# Side-chain substitutions in a minibinder against a bacterial STAS/SEC14 domain

The surface covered by the binder, on a bacterial STAS/SEC14 domain-containing protein, was a largely hydrophobic patch of loops with helices and acidic side chains at its edges. The helical, 89-residue binder met it mainly with its second and third helices. All structures and binding effects here were computed, and however plausible they look, none was measured.

Target sequence: MKFEEHGIFEVKVEGRLLLVEATGPFNEELINQYQSALKSCINTLQGSSWNQVITLHDMSLFTPEAEQALTHSLIERHNKGLESCGVVIGDVNCKALVSAQMSRCYQKANVKHKYFTTLEEAKAWLG

Starting binder sequence: GVGLTKKERNMNDEELDIRLGELADEILKVARAKGVPFLETVGVIRSFFKSKKLSLKEKIVKVKRFIKRLKKRRPDEPVEDILERVMRQ

In silico complex, binder last:
């Protein structure tokens, strides 16, 4: 069965926390759309430190171009106050590979990150 | 070879999971080099990972067979045919 490229994301702000829901797979175009959707959230949060939780689902794999785009997006967010990201991967297939792809992006962007099974655990870690 | 190495035969489940992820990354790289569309490649990886009939060690062996066949793939050969052959063996 062919996998359709139905990457979706939903974003919202709760206090100093950016909350993201995303389902892969991810190509460069989808990451660019995600970055555009984040503009108003980032504008609201910038000026002081803030954190993010992203929840990933299913086959959340990245093309190399998507990894590069995500890294550039994270660098911009870090420059505008993002410190730490909780990454929820409890319902992700290929967790080891997805974690490796995501970790490369966070490390290059100097954004602290940690992996969790549930959203509640990630929120608790971030306080 | 496409069988389990001595090291792989002695891995626990966590180690096997990591190894399977490395092989899935190899699928991504080889499929891209062979011109296979990304979404089709993701579908193949999903088929191996979501199988409930295969142990982790069986998945590793079948993924290795798939990679070997994929490297020899002709441009007109459907990737689904390769997957079906590997899953039958």
């Amino acid at each position: 069965m062919k996998f359709e490229e139905h990457g979706i994301f939903e974003v919202k702000v709760e206090g100093r926390l950016l909350l993201v829901e995303a389902t892969g797979p991810f190509n460069e175009e989808l990451i660019n759309q995600y970055q555009s959707a984040l503009k108003s959230c980032i504008n609201t949060l910038q000026g002081s430190s803030w954190n993010q939780v992203i929840t990933l689902h299913d086959m959340s794999l990245f093309t190399p171009e998507a990894e590069q785009a995500l890294t550039h997006s994270l660098i911009e967010r870090h420059n505008k106050g993002l410190e730490s990201c909780g990454v929820v991967i409890g319902d992700v297939n290929c967790k080891a590979l997805v974690s490796a792809q995501m970790s490369r992006c966070y490390q290059k962007a100097n954004v602290k990150h940690k992996y969790f099974t549930t959203l509640e655990e990630a929120k608790a870690w971030l306080g | 070879g496409v069988g389990l190495t001595k090291k792989e035969r002695n891995m626990n489940d966590e180690e096997l999971d990591i190894r399977l992820g490395e092989l899935a990354d190899e699928i991504l790289k080889v499929a891209r080099a062979k011109g296979v569309p990304f979404l089709e490649t993701v579908g193949v990886i999903r088929s191996f990972f979501k199988s409930k009939k295969l142990s982790l060690k069986e998945k590793i062996v079948k993924v290795k067979r798939f990679i070997k066949r994929l490297k020899k793939r002709r441009p007109d050969e459907p990737v689904e045919d390769i997957l079906e052959r590997v899953m039958r063996q």

Binder helix 3 laid Phe38, Leu39, Val42 and Ile45 across the patch around target Pro25, Met59 and Leu61, while its Arg46 and Lys50 formed salt bridges with target Asp58. From helix 2, Asp25 rested against target Leu97 and Arg32 paired with target Glu65. A script chose the substitutions, each made on the best design so far.

## A24L+F49M

Binder Ala24 only grazed target Leu97, and Phe49 lay against target Cys94. Replacing both was predicted to leave binding about the same, so the starting design was kept. Leu24 still only grazed Leu97, and Met49 took over the Cys94 contact. Binder Asp25 gained a salt bridge to target Arg104 and binder Leu28 settled against Leu97, but Lys50 lost its bridge to Asp58, so gains and losses may have cancelled.

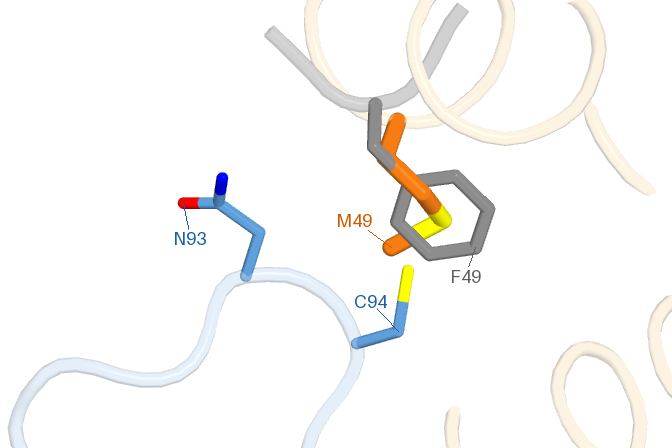
F49M beside target Asn93 and Cys94, with the old side chain gray, the new one orange and target residues blue. Dashes in these pictures mark polar contacts in a single prediction; only those that persist from model to model count as bonds in the text.

## D17I

Asp17, on binder helix 2, made slight contact with target Ala96. Isoleucine here was predicted to weaken binding greatly. The binder shifted, Ile17 brushed target Val92, and binder Glu40 met target Phe3. Losing the charge may have mattered, but such light contacts do not explain the size of the effect.

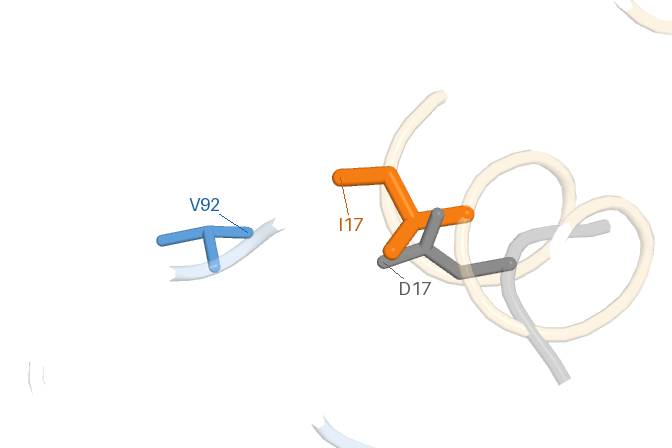
D17I near target Val92.

## V2T

Val2 sat in a binder loop with no lasting target contact. Predicted binding was essentially unchanged with threonine, which was not carried forward. Thr2 also stayed clear of the target, which probably explains the tolerance, and a new contact between binder Leu83 and target Met1 brought no evident benefit.

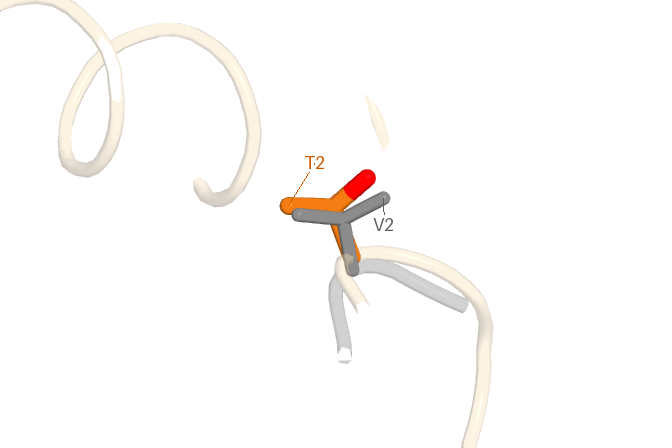
V2T, with no target residue near enough to be drawn.

## L39G+K72E

Binder Leu39 lay against target Phe3, Glu4, Glu5 and Pro25, whereas Lys72, on helix 4, had no steady partner on the target. The mutant was predicted to bind far more weakly. Gly39 kept only a faint contact with Phe3, and Glu72 remained away from the interface. Glycine removes hydrophobic surface and tends to loosen helices, making it the likelier cause, although the charge reversal was not tested alone.

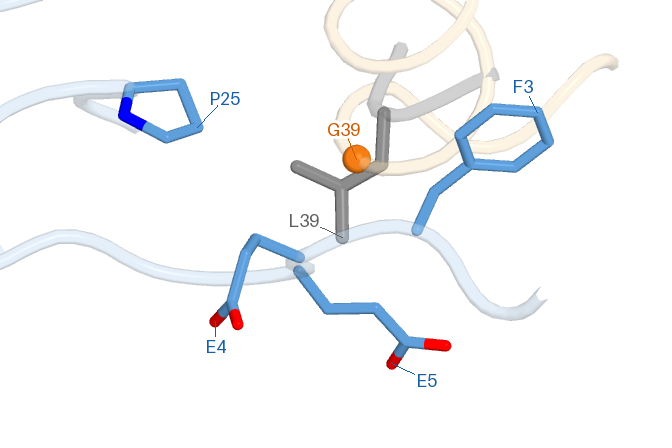
L39G facing target Phe3, Glu4, Glu5 and Pro25.

## L28M+R46K

Binder Leu28 lightly touched target Leu97 and Gln101, while Arg46 bridged to Asp58 and leaned on Phe3 and Met59. Together, the substitutions were predicted to weaken binding sharply. Met28 extended to target Leu61 and Phe62, though only loosely. Lys46 kept Asp58 and Met59, but both it and binder Leu39 lost Phe3. Arginine's broad guanidinium group may offer packing that lysine cannot, though Met28 could share the blame.

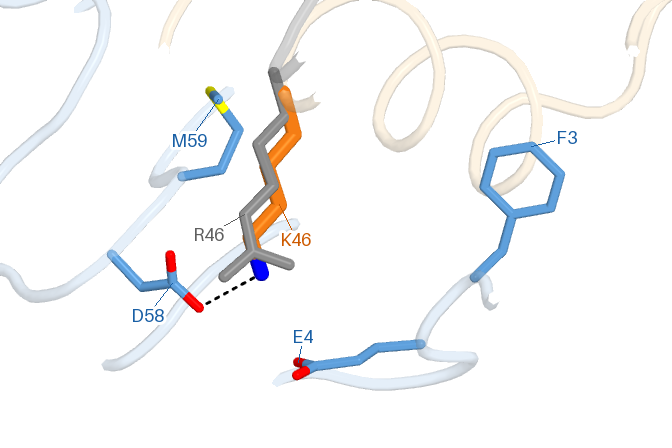
R46K among target Phe3, Glu4, Asp58 and Met59.

## R32M+L39W

Binder Arg32 rested on target Pro64 and paired with Glu65, and Leu39 covered Pro25 and the stretch from Phe3 to Glu5. A large loss of binding was predicted for this pair. The binder moved, leaving Met32 in slight contact with target Thr63 and Glu65, and Trp39 with Phe3. Binder Phe38 traded target Leu61, Phe62 and Thr63 for Phe26 and Asn27, and Arg46 gained a hydrogen bond to the backbone of target Gly24. The missing salt bridge, the bulky indole or both may have displaced it.

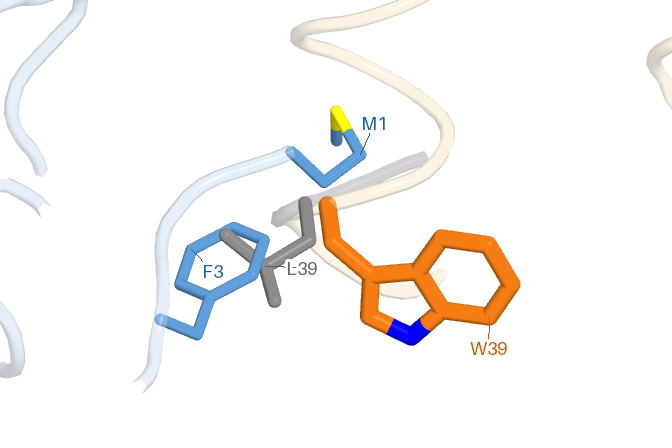
L39W near target Met1 and Phe3, with the old binder laid onto the new pose.

## G21D+R73K

Gly21, on binder helix 2, hardly reached target Leu97, and Arg73 occupied a loop without steady target contact. This mutant was predicted to strengthen binding and became the best design so far. Asp21 nestled against target Cys94 and Ala96 and hydrogen-bonded to the backbone of Lys95, Ala96 and Leu97. These begin a helix, where free backbone NH groups suit a carboxylate cap. Lys73 stayed off the target, so Asp21 was the probable contributor, though it was not isolated.

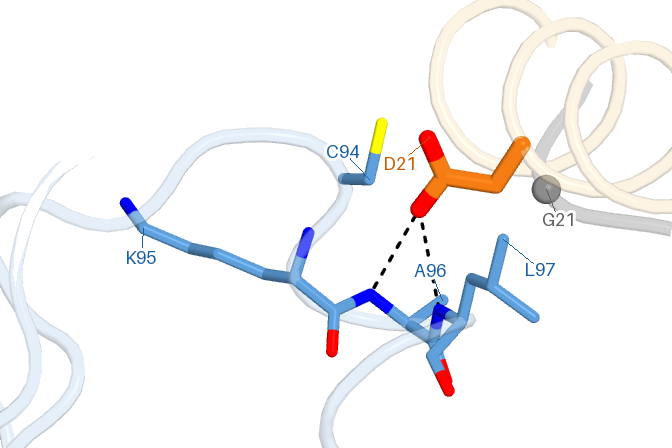
G21D beside target Cys94, Lys95, Ala96 and Leu97.

## R32I+K50H

Binder Arg32 and Lys50 formed salt bridges to target Glu65 and Asp58, respectively. Compared with the G21D+R73K design, predicted binding fell steeply. Ile32 still lay on Pro64 but could not pair with Glu65, and His50 only skimmed Asp58 and Asn93. Losing charge pairs on both flanks of the patch probably accounted for the drop.

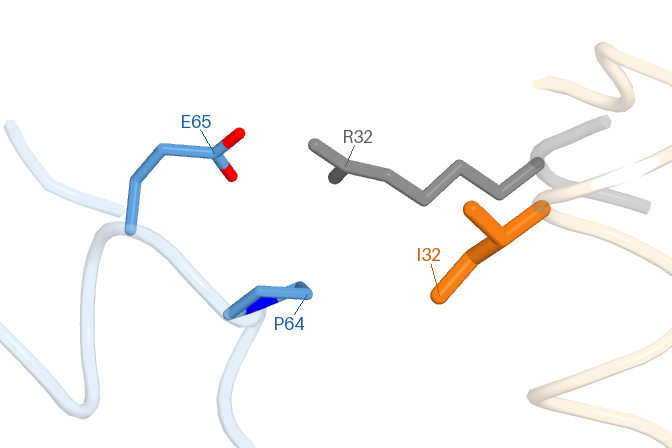
R32I next to target Pro64 and Glu65.

## V42F+F49L

Binder Val42 sat on target Pro25 and Met59, and Phe49 on Cys94. The double substitution was predicted to weaken binding considerably. Leu49 retained Cys94 and Phe42 added target Leu61, but binder Phe38 lost Leu61 and Phe62. The new ring may have crowded out its neighbour a helical turn away, although Leu49 could also have contributed.

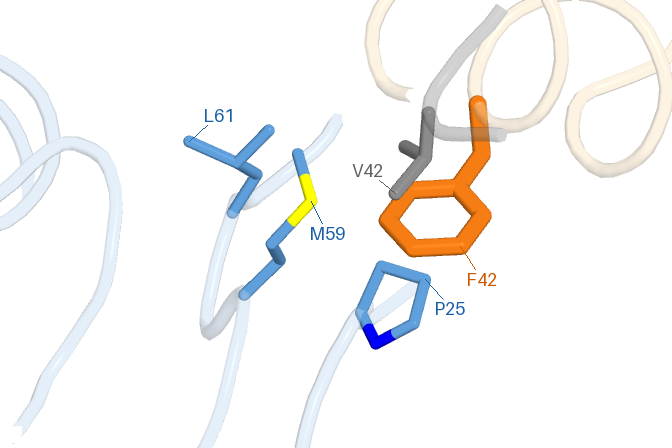
V42F over target Pro25, Met59 and Leu61.

## L28E+L39I

In the best design so far, binder Leu28 brushed target Leu97 and Gln101, and Leu39 now only brushed Phe3 and Pro25. Binding was predicted to be much weaker, and the mutant could not be placed reliably on the target. With no trustworthy contacts to read, a charge near hydrophobic Leu97 and a β-branched residue in helix 3 both remained possible causes.

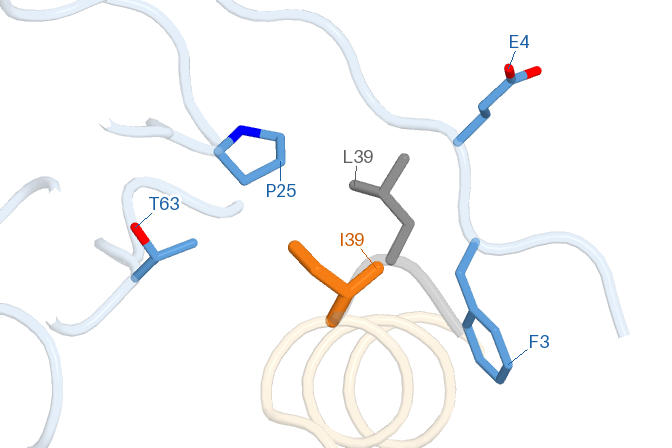
L39I with target Phe3, Glu4, Pro25 and Thr63.

## V42I

Binder Val42, still resting on target Pro25 and Met59, was lengthened by a single carbon. The substitution was predicted to weaken binding. Ile42 reached target Leu61, and binder Phe38 lost that contact, as it had alongside Phe42. This suggested that a larger residue at 42 competes with Phe38 for the same surface.

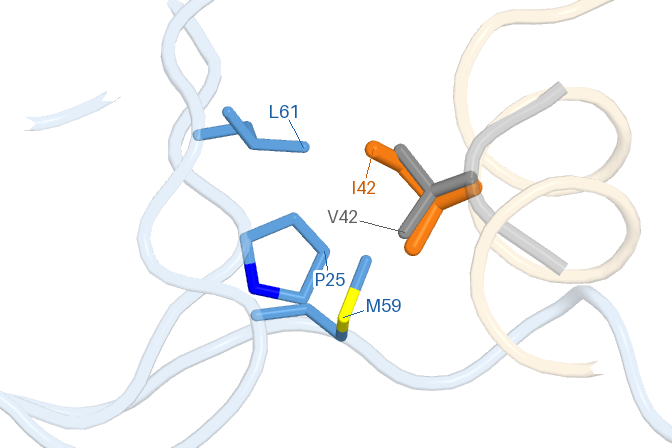
V42I against target Pro25, Met59 and Leu61.

## D21G+K50Q

Binder Asp21 capped the target helix at Lys95 to Leu97, and Lys50 paired with Asp58. Weaker binding was predicted when both were replaced. Gly21 lost the backbone hydrogen bonds and just grazed Leu97, while neutral Gln50 made only light contact with Asp58 and Asn93. The result fitted a role for the cap, the salt bridge or both.

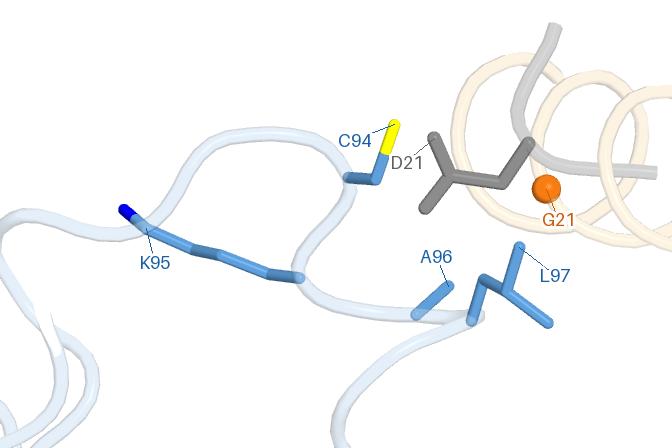
D21G alongside target Cys94, Lys95, Ala96 and Leu97.

## R32D

Binder Arg32 lay across target Pro64 to reach Glu65. Reversing its charge was predicted to weaken binding severely, and no dependable bound arrangement emerged. Aspartate would probably repel Glu65 and be too short to cover Pro64. This single substitution supported the idea that losing arginine had also hurt the Met32 and Ile32 mutants.

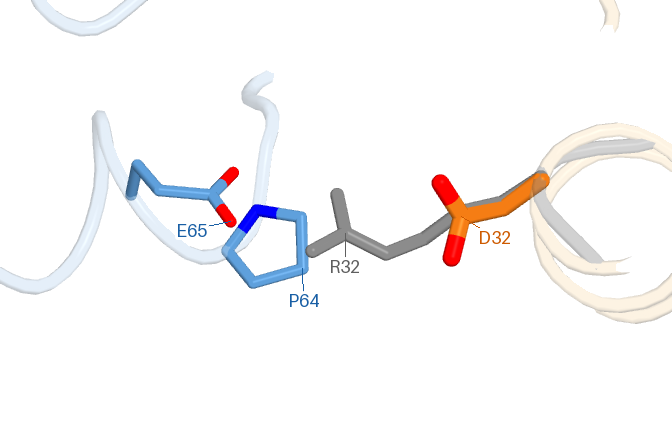
R32D near target Pro64 and Glu65, with the mutant laid onto the earlier design's pose.

## L28I+I45P

Binder Leu28 was in slight contact with target Leu97 and Gln101, and Ile45 rested on Met59. The prediction was a large loss of binding, with the binder's position left uncertain. Proline lacks a backbone NH and probably disrupted helix 3, though the effect of Ile28 could not be separated.

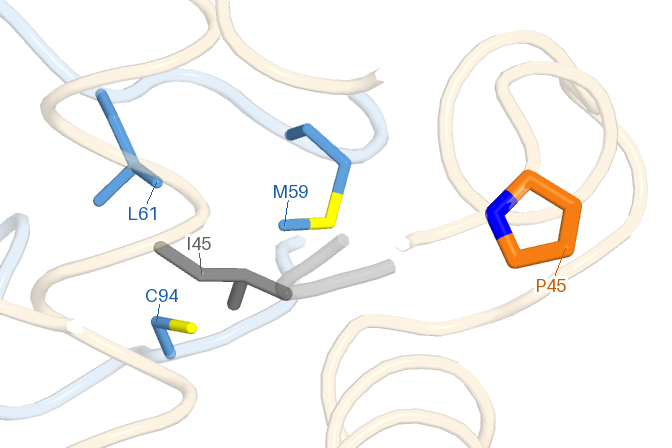
I45P near target Met59, Leu61 and Cys94, with the mutant laid onto the earlier design's pose.

## L28F+I45V

The same binder residues, Leu28 near target Leu97 and Gln101 and Ile45 on Met59, became phenylalanine and valine. These were predicted to weaken binding substantially. Phe28 pressed on target Leu61 and Leu97, Val45 kept Met59, and binder Phe49 gained Asn93. However, binder Asp21 exchanged its hold on Ala96 for a hydrogen bond to the Cys94 backbone, and Asp25 left Leu97. The larger ring may have nudged helix 2 aside, or the smaller valine may have loosened the packing.

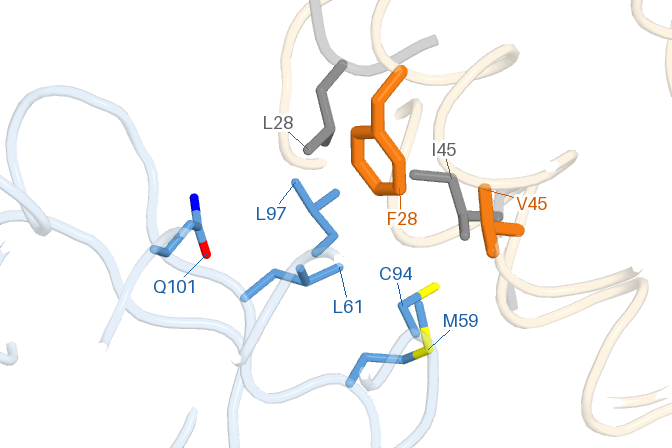
L28F+I45V among target Met59, Leu61, Cys94, Leu97 and Gln101.

## F49A

Binder Phe49 leaned on target Cys94. Trimming it to alanine was predicted to strengthen binding, and this mutant became the best design so far. Ala49 itself only skimmed Asn93, but binder Asp21 now lay against Leu97 and Ile45 against Leu61. Removing the ring may have let both helices seat more closely. Methionine and leucine, tried only in double mutants, had both remained on Cys94.

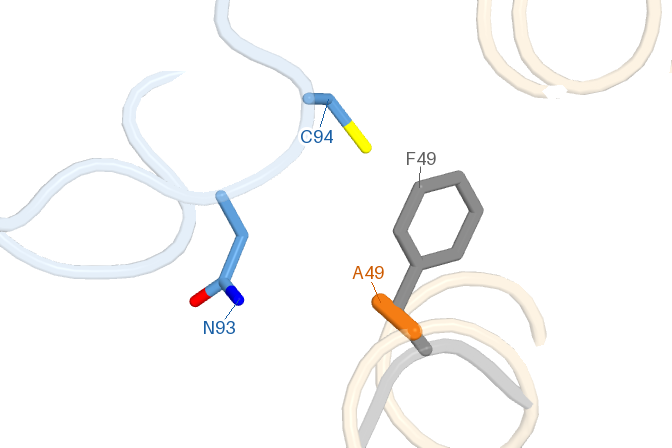
F49A beside target Asn93 and Cys94.

## L28D

Binder Leu28 still touched target Leu97 and Gln101 only lightly. With aspartate there, predicted binding was far weaker, and no reliable placement was found. As with Glu28, a charge may have been poorly tolerated beside Leu97. Leucine might also support the binder's own fold, which the target contacts could not establish.

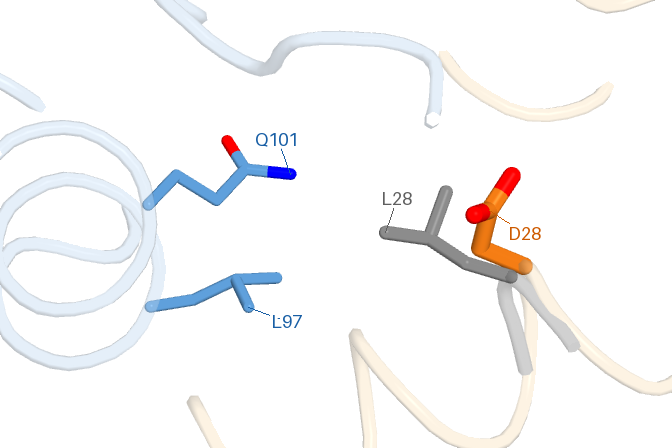
L28D near target Leu97 and Gln101.

## The best design and what the target favors

The best design overall carried G21D+F49A+R73K. It was predicted to bind far more strongly than the starting design, with a confidently modelled interface.

Final binder sequence: GVGLTKKERNMNDEELDIRLDELADEILKVARAKGVPFLETVGVIRSFAKSKKLSLKEKIVKVKRFIKRLKKKRPDEPVEDILERVMRQ

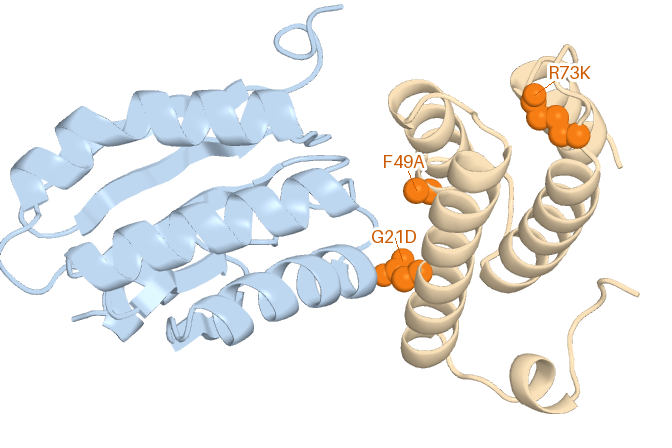
The whole final complex, with the target pale blue, the binder pale orange and side chains that differ from the start as orange spheres.

The predictions favored a closely fitted hydrophobic centre. Binder Phe38, never substituted, covered target Pro25 and Leu61 to Thr63, with Leu39 on His6 and Pro25, compact Val42 on Pro25 and Met59, and Ile45 on Met59 and Leu61. Position 49 did best with little bulk. Leucine was preferred at 28 despite its light contacts, although only aspartate was tested there alone.

Around that centre, the predictions favored aspartate at binder position 21 to cap the target helix at Lys95, arginine at 32 for Pro64 and Glu65, and Arg46 and Lys50 facing Asp58. Support for positions 21, 46 and 50 came from paired substitutions. They argued against acidic residues at 28 or 32, larger side chains at 42, isoleucine in place of Asp17 and, less directly, glycine or proline in the binding face of helix 3.